The site on this bacterial DUF3791 domain-containing protein posed a problem of mixed chemistry. Nonpolar side chains, including L7, L8, V47, C52 and M53, lay among the acids E38, D49, D55 and E61, so a binder had to cover greasy surface without leaving charges stranded away from water or a partner.

Target sequence: MTANPILLQKKYARVIECFASNMSISLDDALAFFYHSEVYRLISEGVSDMHCMSDEYLAEELKVEYNTNKLNE

Starting antibody Fv: VH: EVQLVESGGGLVKPGGSLRLSCAASGFTFSDYSMHWVRQTPEKRLEWVATIDDSVEFIYFPDSVKGRFTISRDNAKNSLYLQMNSLRAEDTAVYYCARVYPYSSGPRLIYNEVWGQGTTVTVSS VL: DIVMTQTPLSLSVTPGQPASISCKSSQRVVSEDGKKFLNWYLQKPGQSPQLLIYYASNRESGVPDRFSGSGSGTDFTLKISRVEAEDVGVYYCMQHMQTPRTFGGGTKVEIK

Here is the predicted structure of the unmutated complex.
């Protein structure tokens, strides 16, 4: 099963915006991080029903991933 | 306490329709995706519907696609399953569920919750 | 759809003895970074299914440590180190790597 591509792109925009706000980073930086993230990879590959999670939930997952990547640097 | 309570099950003839309801309490219902899972008399478990918090993404397996519809009313903390063109193989106990979400790390945000179930019998 | 195959179909266990249940998937249910999209459930007589193990090996809150999960790829195992009377019921594995979520056929555990 695959998500409607137009709705999914709108979803990505909202998640990126929420993530940028939560982290106090630019939209450009948030966008770049999102499209290289594990969250994006899993959603784009259709793993489970991840795209059905709220914008806020997915933004929090990105925050966890972002902070984990900082600790590994 | 997080609680899910299903209702609306009953006996119906093949080709008939039923609408199931699930009343949610103890959590912010509007934040979560919700699911329907059924258990056949043979005790097999089958996922039958998913709906996201914003009603943008709705999924069904092929066995029920085109016959079942899922909806929610976030103001009433309620989830619904409309079942049409019912067949004998749709006989099952129907559960609503808030399943454990994906997490990129060990994040225990909340427990997975299933209701008690409501019984649907499709028989001549 | 990913097919989940459980063995055995039933177990009759002397109280205090160990039990082991196998679950095999028709496709990998592990992501590239090693996350295992496999859960275990117990349905006790007269109850709805309840989550025991998530991500193959993590115990849900309130689940005793005699329950443990292991495995990777397509092969997963649930072990009960010492079966107690309250462990009676039907055990299910479930994959959530791919929509639709799919369950194994179940393993009935009884006390003999």

All structures and binding outcomes here were computed, and none was measured in an experiment. Binder residues are marked HC (heavy chain) or LC (light chain), unmarked residues are the target's, and numbering is sequential along each chain. The reference is the best design so far, initially the starting Fv.

## Round 1

HC P101S and HC S103D changed residues that lay against M53 and Y57 and hydrogen-bonded to E61, respectively. LC E32R reversed R41's salt-bridge partner, and LC D33L removed an acid near E38. The variant ranked about level with the reference. In a shifted pose, both LC replacements engaged E38, but LC R32 sat near the positive R41 and both HC positions lost steady contact. Gains and losses probably cancelled.

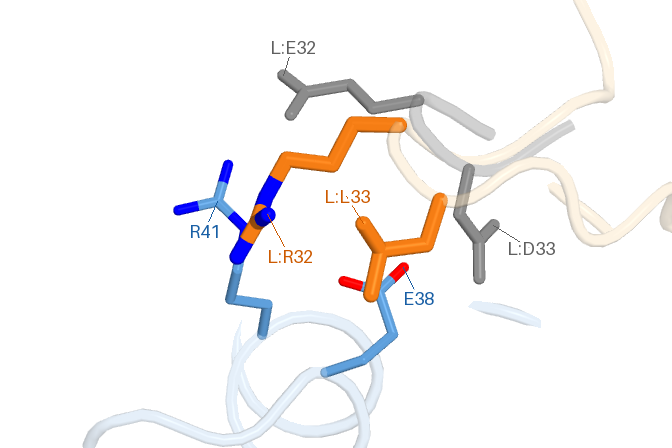
LC E32R and LC D33L appear with old side chains in gray, new ones in orange, and target E38 and R41 in blue. Dashes in these pictures mark polar contacts in a single prediction; the text goes by what most predictions agree on, which may be fewer bonds.

## Round 2

HC Y59H replaced a ring touching M1, H51 and C52, and HC P101L the proline against M53 and Y57. The ranking hardly moved. HC H59 preserved a hydrogen bond to H51, and HC L101 met Y57 and E61, but the pose shifted and HC Y102 left L42 and M50, apparently an even trade.

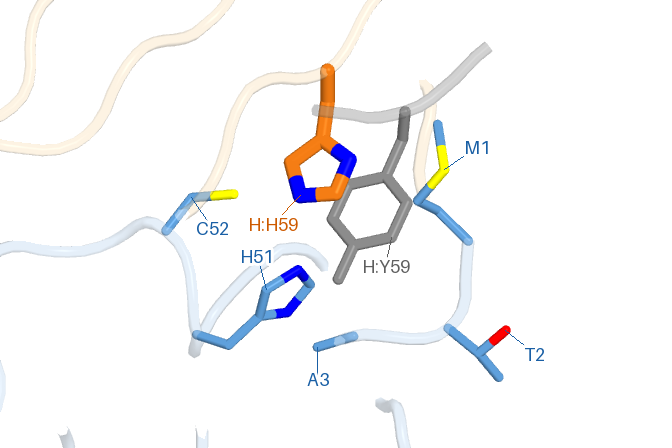
HC Y59H is shown beside target M1, H51 and C52.

## Round 3

HC D53Y altered a contact with S54, and HC Y102W the ring against L42, M50 and E61. LC E32D and LC R101G changed the salt-bridge partners of R41 and D49. This combination ranked far lower, with no reliable pose. Depriving D49 of its arginine was a plausible cause, though not an isolated one.

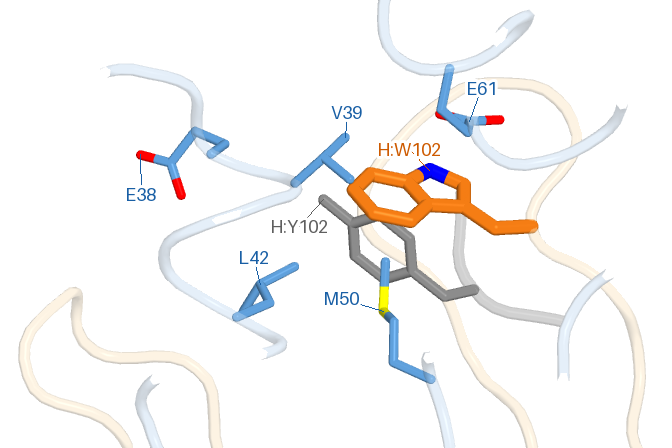
HC Y102W is shown among target E38, L42, M50 and E61.

## Round 4

HC D52E lengthened an acid touching C52, and HC Y102S removed the ring from L42 and M50. HC R107Y and LC E32P replaced residues paired with E61 and R41. The design ranked far lower and could not be placed confidently. Giving up aromatic packing and charge pairing together may have been too costly.

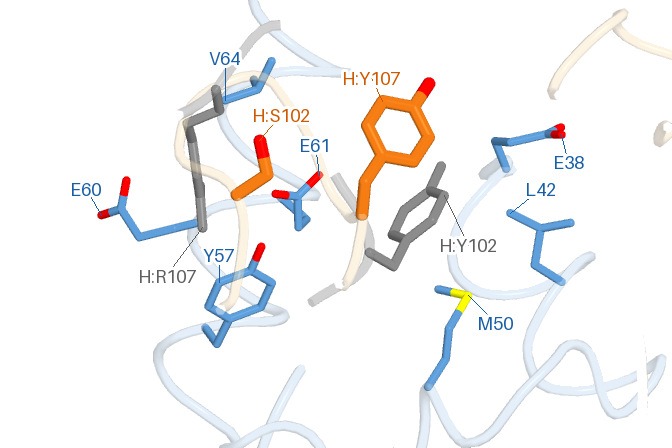
HC Y102S and HC R107Y are overlaid on the reference pose near target L42, M50, Y57 and E61.

## Round 5

HC F57K replaced the ring resting on A3, L7, L8, K11 and H51, while LC F37W enlarged the one on V47. The pair ranked far lower, and its pose was uncertain. Lysine would probably suit neither the leucines nor the positive K11, although the tryptophan could also have contributed.

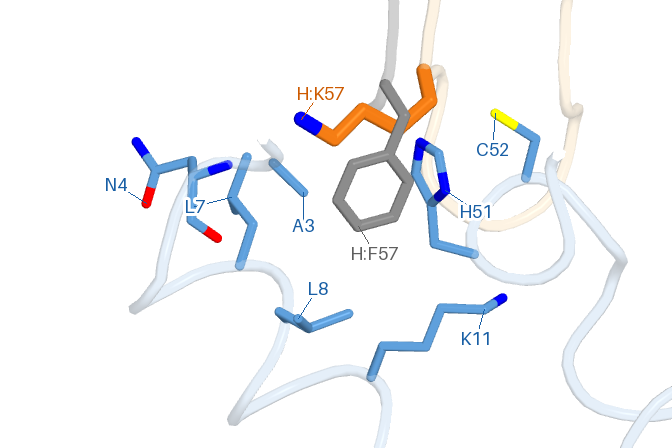
HC F57K is shown with target A3, L7, L8, K11 and H51.

## Round 6

HC Y102W, at the ring against L42, M50 and E61, came with LC S31N, where serine grazed E38, R41 and L42. The result ranked alongside the reference. Tryptophan retained L42, M50 and a backbone hydrogen bond to Y57, while asparagine bonded to E45. This tolerance suggested that the other mutations drove the fall in round 3.

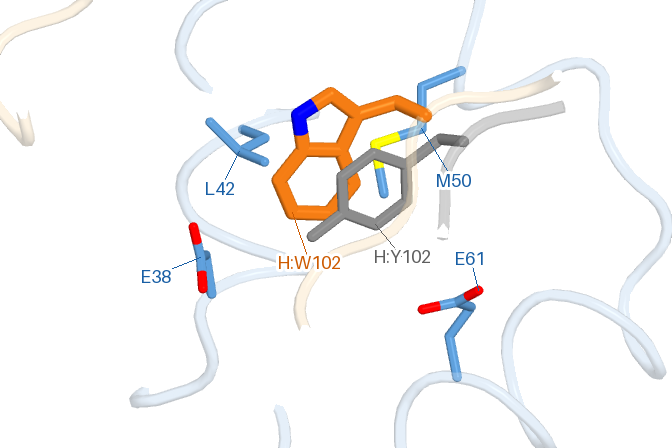
HC Y102W is shown against target E38, L42, M50 and E61.

## Round 7

HC S33H enlarged a residue against C52, and HC S104G removed a hydroxyl bonded to E61. Together they ranked lower, without a dependable pose. Crowding at C52 or a looser CDR-H3 loop could have been responsible.

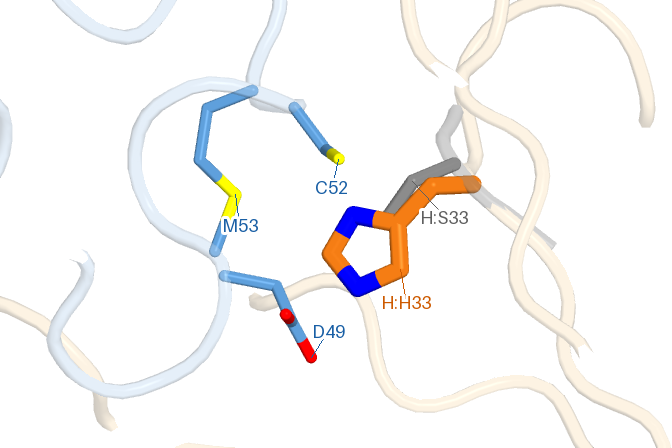
HC S33H is shown near target D49, C52 and M53.

## Round 8

HC S33V changed the serine on C52, and LC S31D the serine at the edge of E38, R41 and L42. The variant ranked lower, and its placement was unresolved. A branched side chain may have fitted poorly at C52, or E38 may have repelled the added acid.

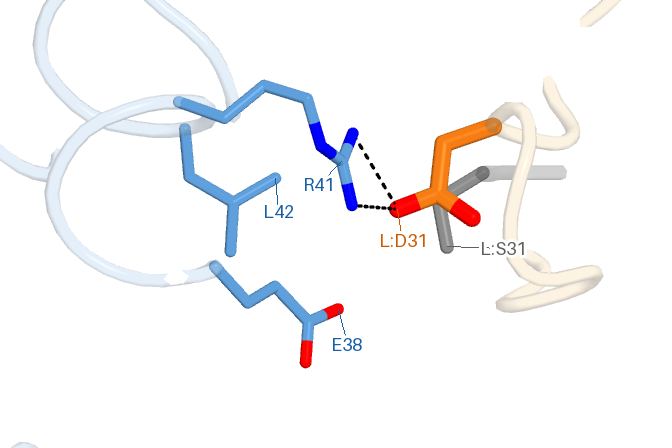
LC S31D is shown beside target E38, R41 and L42.

## Round 9

HC S33D put an acid at the C52 contact, while HC F57Y added a hydroxyl to the ring on L7 and L8. These ranked far lower and gave no trustworthy pose. Both brought polar groups toward largely nonpolar surface, where shedding water was probably expensive.

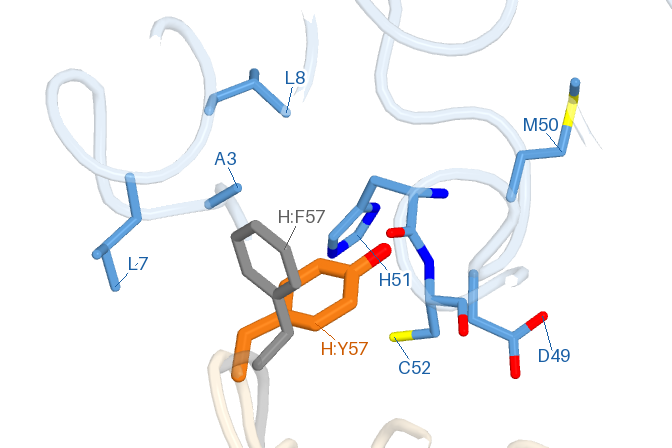
HC F57Y is overlaid on the reference pose near target A3, L7, L8 and H51.

## Round 10

HC D31T changed a residue that brushed S54, and HC Y102H the ring on L42, M50 and E61. The rank was essentially unchanged. The pose moved, histidine held no steady contact, and HC S104 lost its bonds to E61. New packing of HC L108 against Y57 and E60 may have compensated.

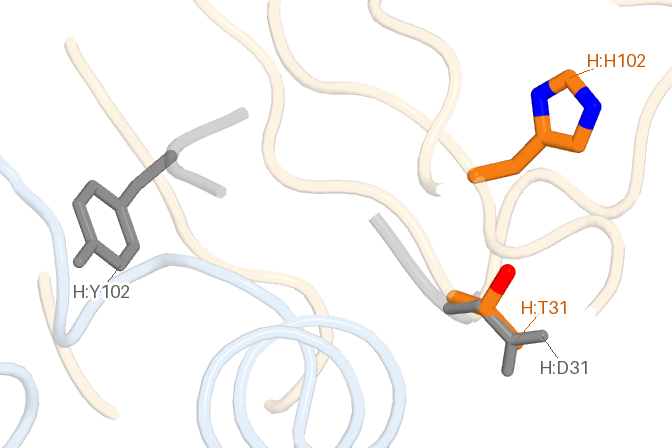
HC Y102H and HC D31T are shown with the old binder laid onto the new pose and no target residue close enough to draw.

## Round 11

HC D31E lengthened the acid skimming S54, HC Y59F removed the hydroxyl by H51, HC R107Q neutralized the partner of E61, and LC F37M replaced the ring on V47. The set ranked lower. With no reliable pose, contacts could not show which change mattered.

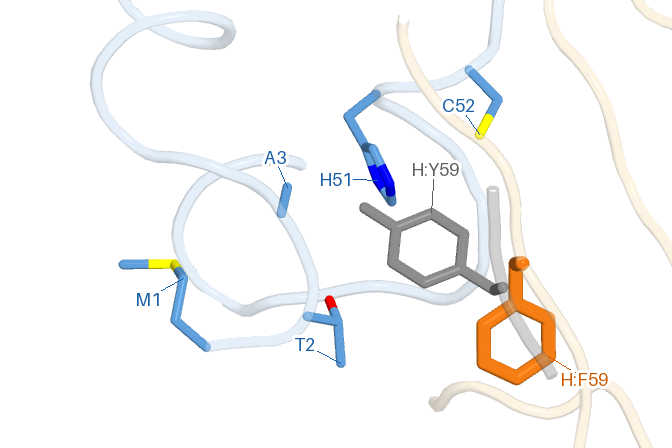
HC Y59F is shown with target M1, H51 and C52.

## Round 12

HC S33P replaced the serine against C52. HC R107E reversed the charge of an arginine that lay along Y57 and E60 and paired with E61. The design ranked far higher and became the reference, carrying both mutations forward.

Proline touched M53 as well as C52, while glutamate made no steady contact. Hydrogen bonds also rearranged: LC H96 gained bonds to S48, LC M97 lost its own, and LC T99 switched from S48 to D49. Proline may have supplied compact nonpolar packing and a backbone restraint that histidine, valine and aspartate lacked. Neither mutation was tested alone, and the contacts did not explain any benefit from the glutamate.

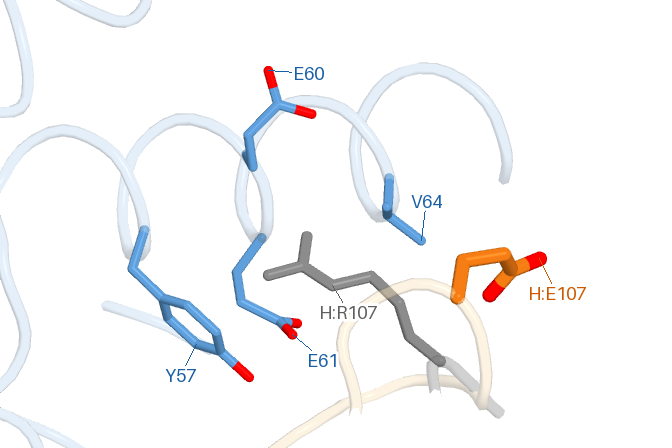
HC R107E is shown near target Y57, E60, E61 and V64.

## Round 13

HC S104Y replaced the serine bonded to E61, and LC M97Y the methionine on V47. This pair ranked lower than the new reference. LC Y97 still touched V47, and HC Y104 reached V64, E65 and T68 but kept only the backbone bond to E61. The added packing perhaps failed to repay the lost side-chain bond, or the hydroxyl was unwelcome near V47.

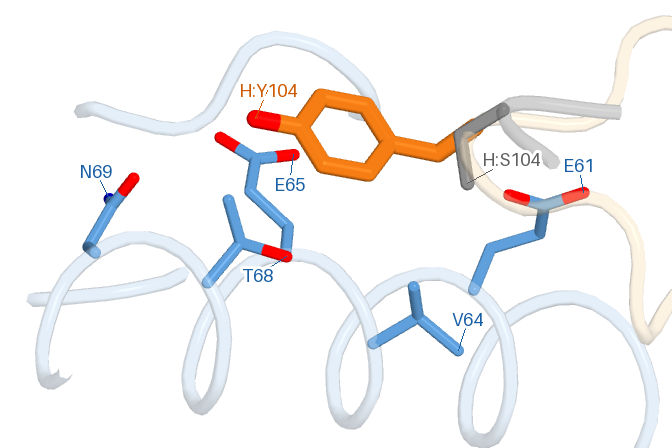
HC S104Y is shown with target E61, V64, E65 and T68.

## Round 14

HC H35R changed a histidine by then only marginally touching D49, and LC F37N the ring on V47. The variant ranked far lower, with its pose in doubt. Arginine may have been too bulky despite the nearby acid, and asparagine would have covered V47 poorly.

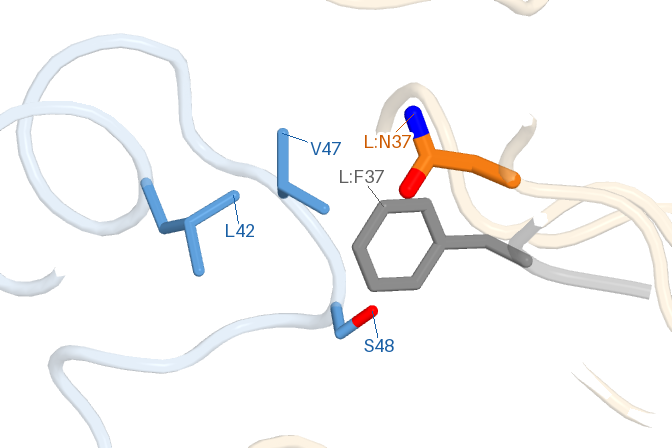
LC F37N is shown beside target L42, V47 and S48.

## Round 15

HC S54K, HC Y59S and HC I109Y changed residues without steady target contact in the reference, while LC M97F replaced the methionine on V47. The combination ranked higher, and all four were kept in the new reference.

HC K54 formed a salt bridge with D55, and LC F97 stayed on V47. HC S59 only grazed M1 and D49, and HC Y109 found no steady partner. Elsewhere, HC T50 met C52 and LC F37 met S48. The new charge pair was a likely contributor, but its share could not be separated.

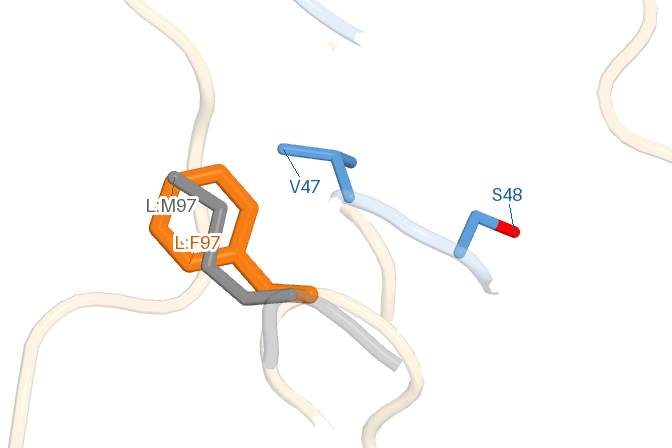
LC M97F is shown against target V47 and S48.

## Round 16

HC D52V changed a contact with C52, HC S103Q a serine skimming Y57 and E61, and HC S104N the serine bonded to E61. LC R101Y replaced the arginine holding D49 and the S48 backbone. The design ranked far lower, and no pose was dependable. As in round 3, losing the D49 salt bridge was a reasonable suspect.

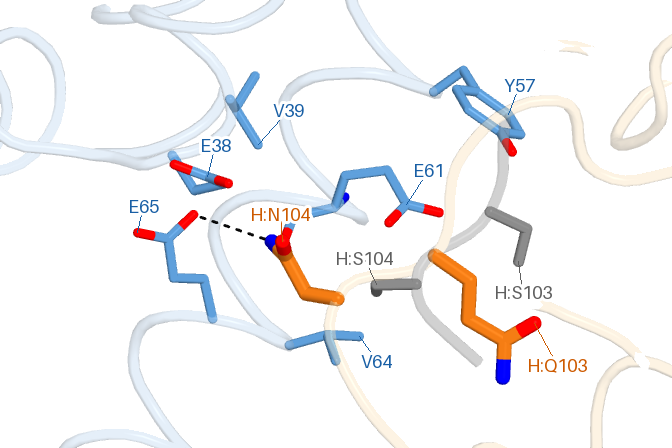
HC S104N and HC S103Q are shown near target E38, Y57, E61 and V64.

## The resulting design and its lessons

The best design came from round 15 and ranked far higher than the start. It carried HC S33P, HC S54K, HC Y59S, HC R107E, HC I109Y and LC M97F, and its interface was predicted with confidence.

Final sequence: VH: EVQLVESGGGLVKPGGSLRLSCAASGFTFSDYPMHWVRQTPEKRLEWVATIDDKVEFISFPDSVKGRFTISRDNAKNSLYLQMNSLRAEDTAVYYCARVYPYSSGPELYYNEVWGQGTTVTVSS VL: DIVMTQTPLSLSVTPGQPASISCKSSQRVVSEDGKKFLNWYLQKPGQSPQLLIYYASNRESGVPDRFSGSGSGTDFTLKISRVEAEDVGVYYCMQHFQTPRTFGGGTKVEIK

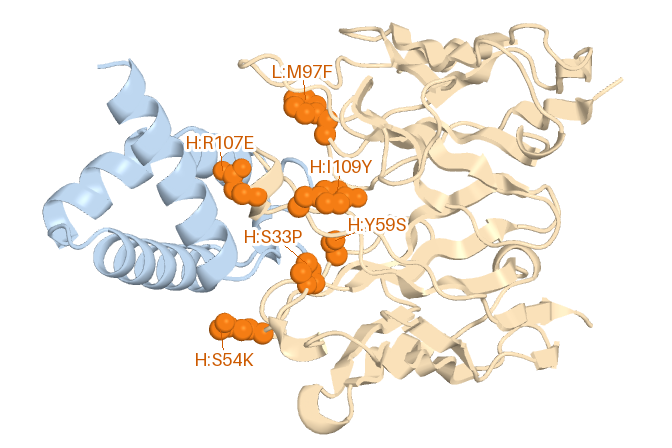
The final complex is shown with the target in pale blue, the binder in pale orange, and side chains that differ from the start as orange spheres.

The predictions favored close-fitting nonpolar groups on the target's greasy patches: HC P33 on C52 and M53, HC F57 on L7 and L8, and LC F37 and LC F97 on V47. Around these they favored matched polar partners, with LC R101 and LC T99 at D49, LC H96 at S48, HC K54 at D55, HC E56 at R14 and the small HC S104 at E61. HC Y102 covered L42 and M50 but could give way to tryptophan or histidine, and the salt bridge from HC R107 was dispensable.

Every variant that replaced HC D52, HC F57, HC S104, LC F37 or LC R101 ranked lower, although each carried other mutations too. For predicted binding, the safer course was to preserve those residues, keep HC position 33 compact and rigid, and avoid bringing charges or hydroxyls onto the nonpolar patches.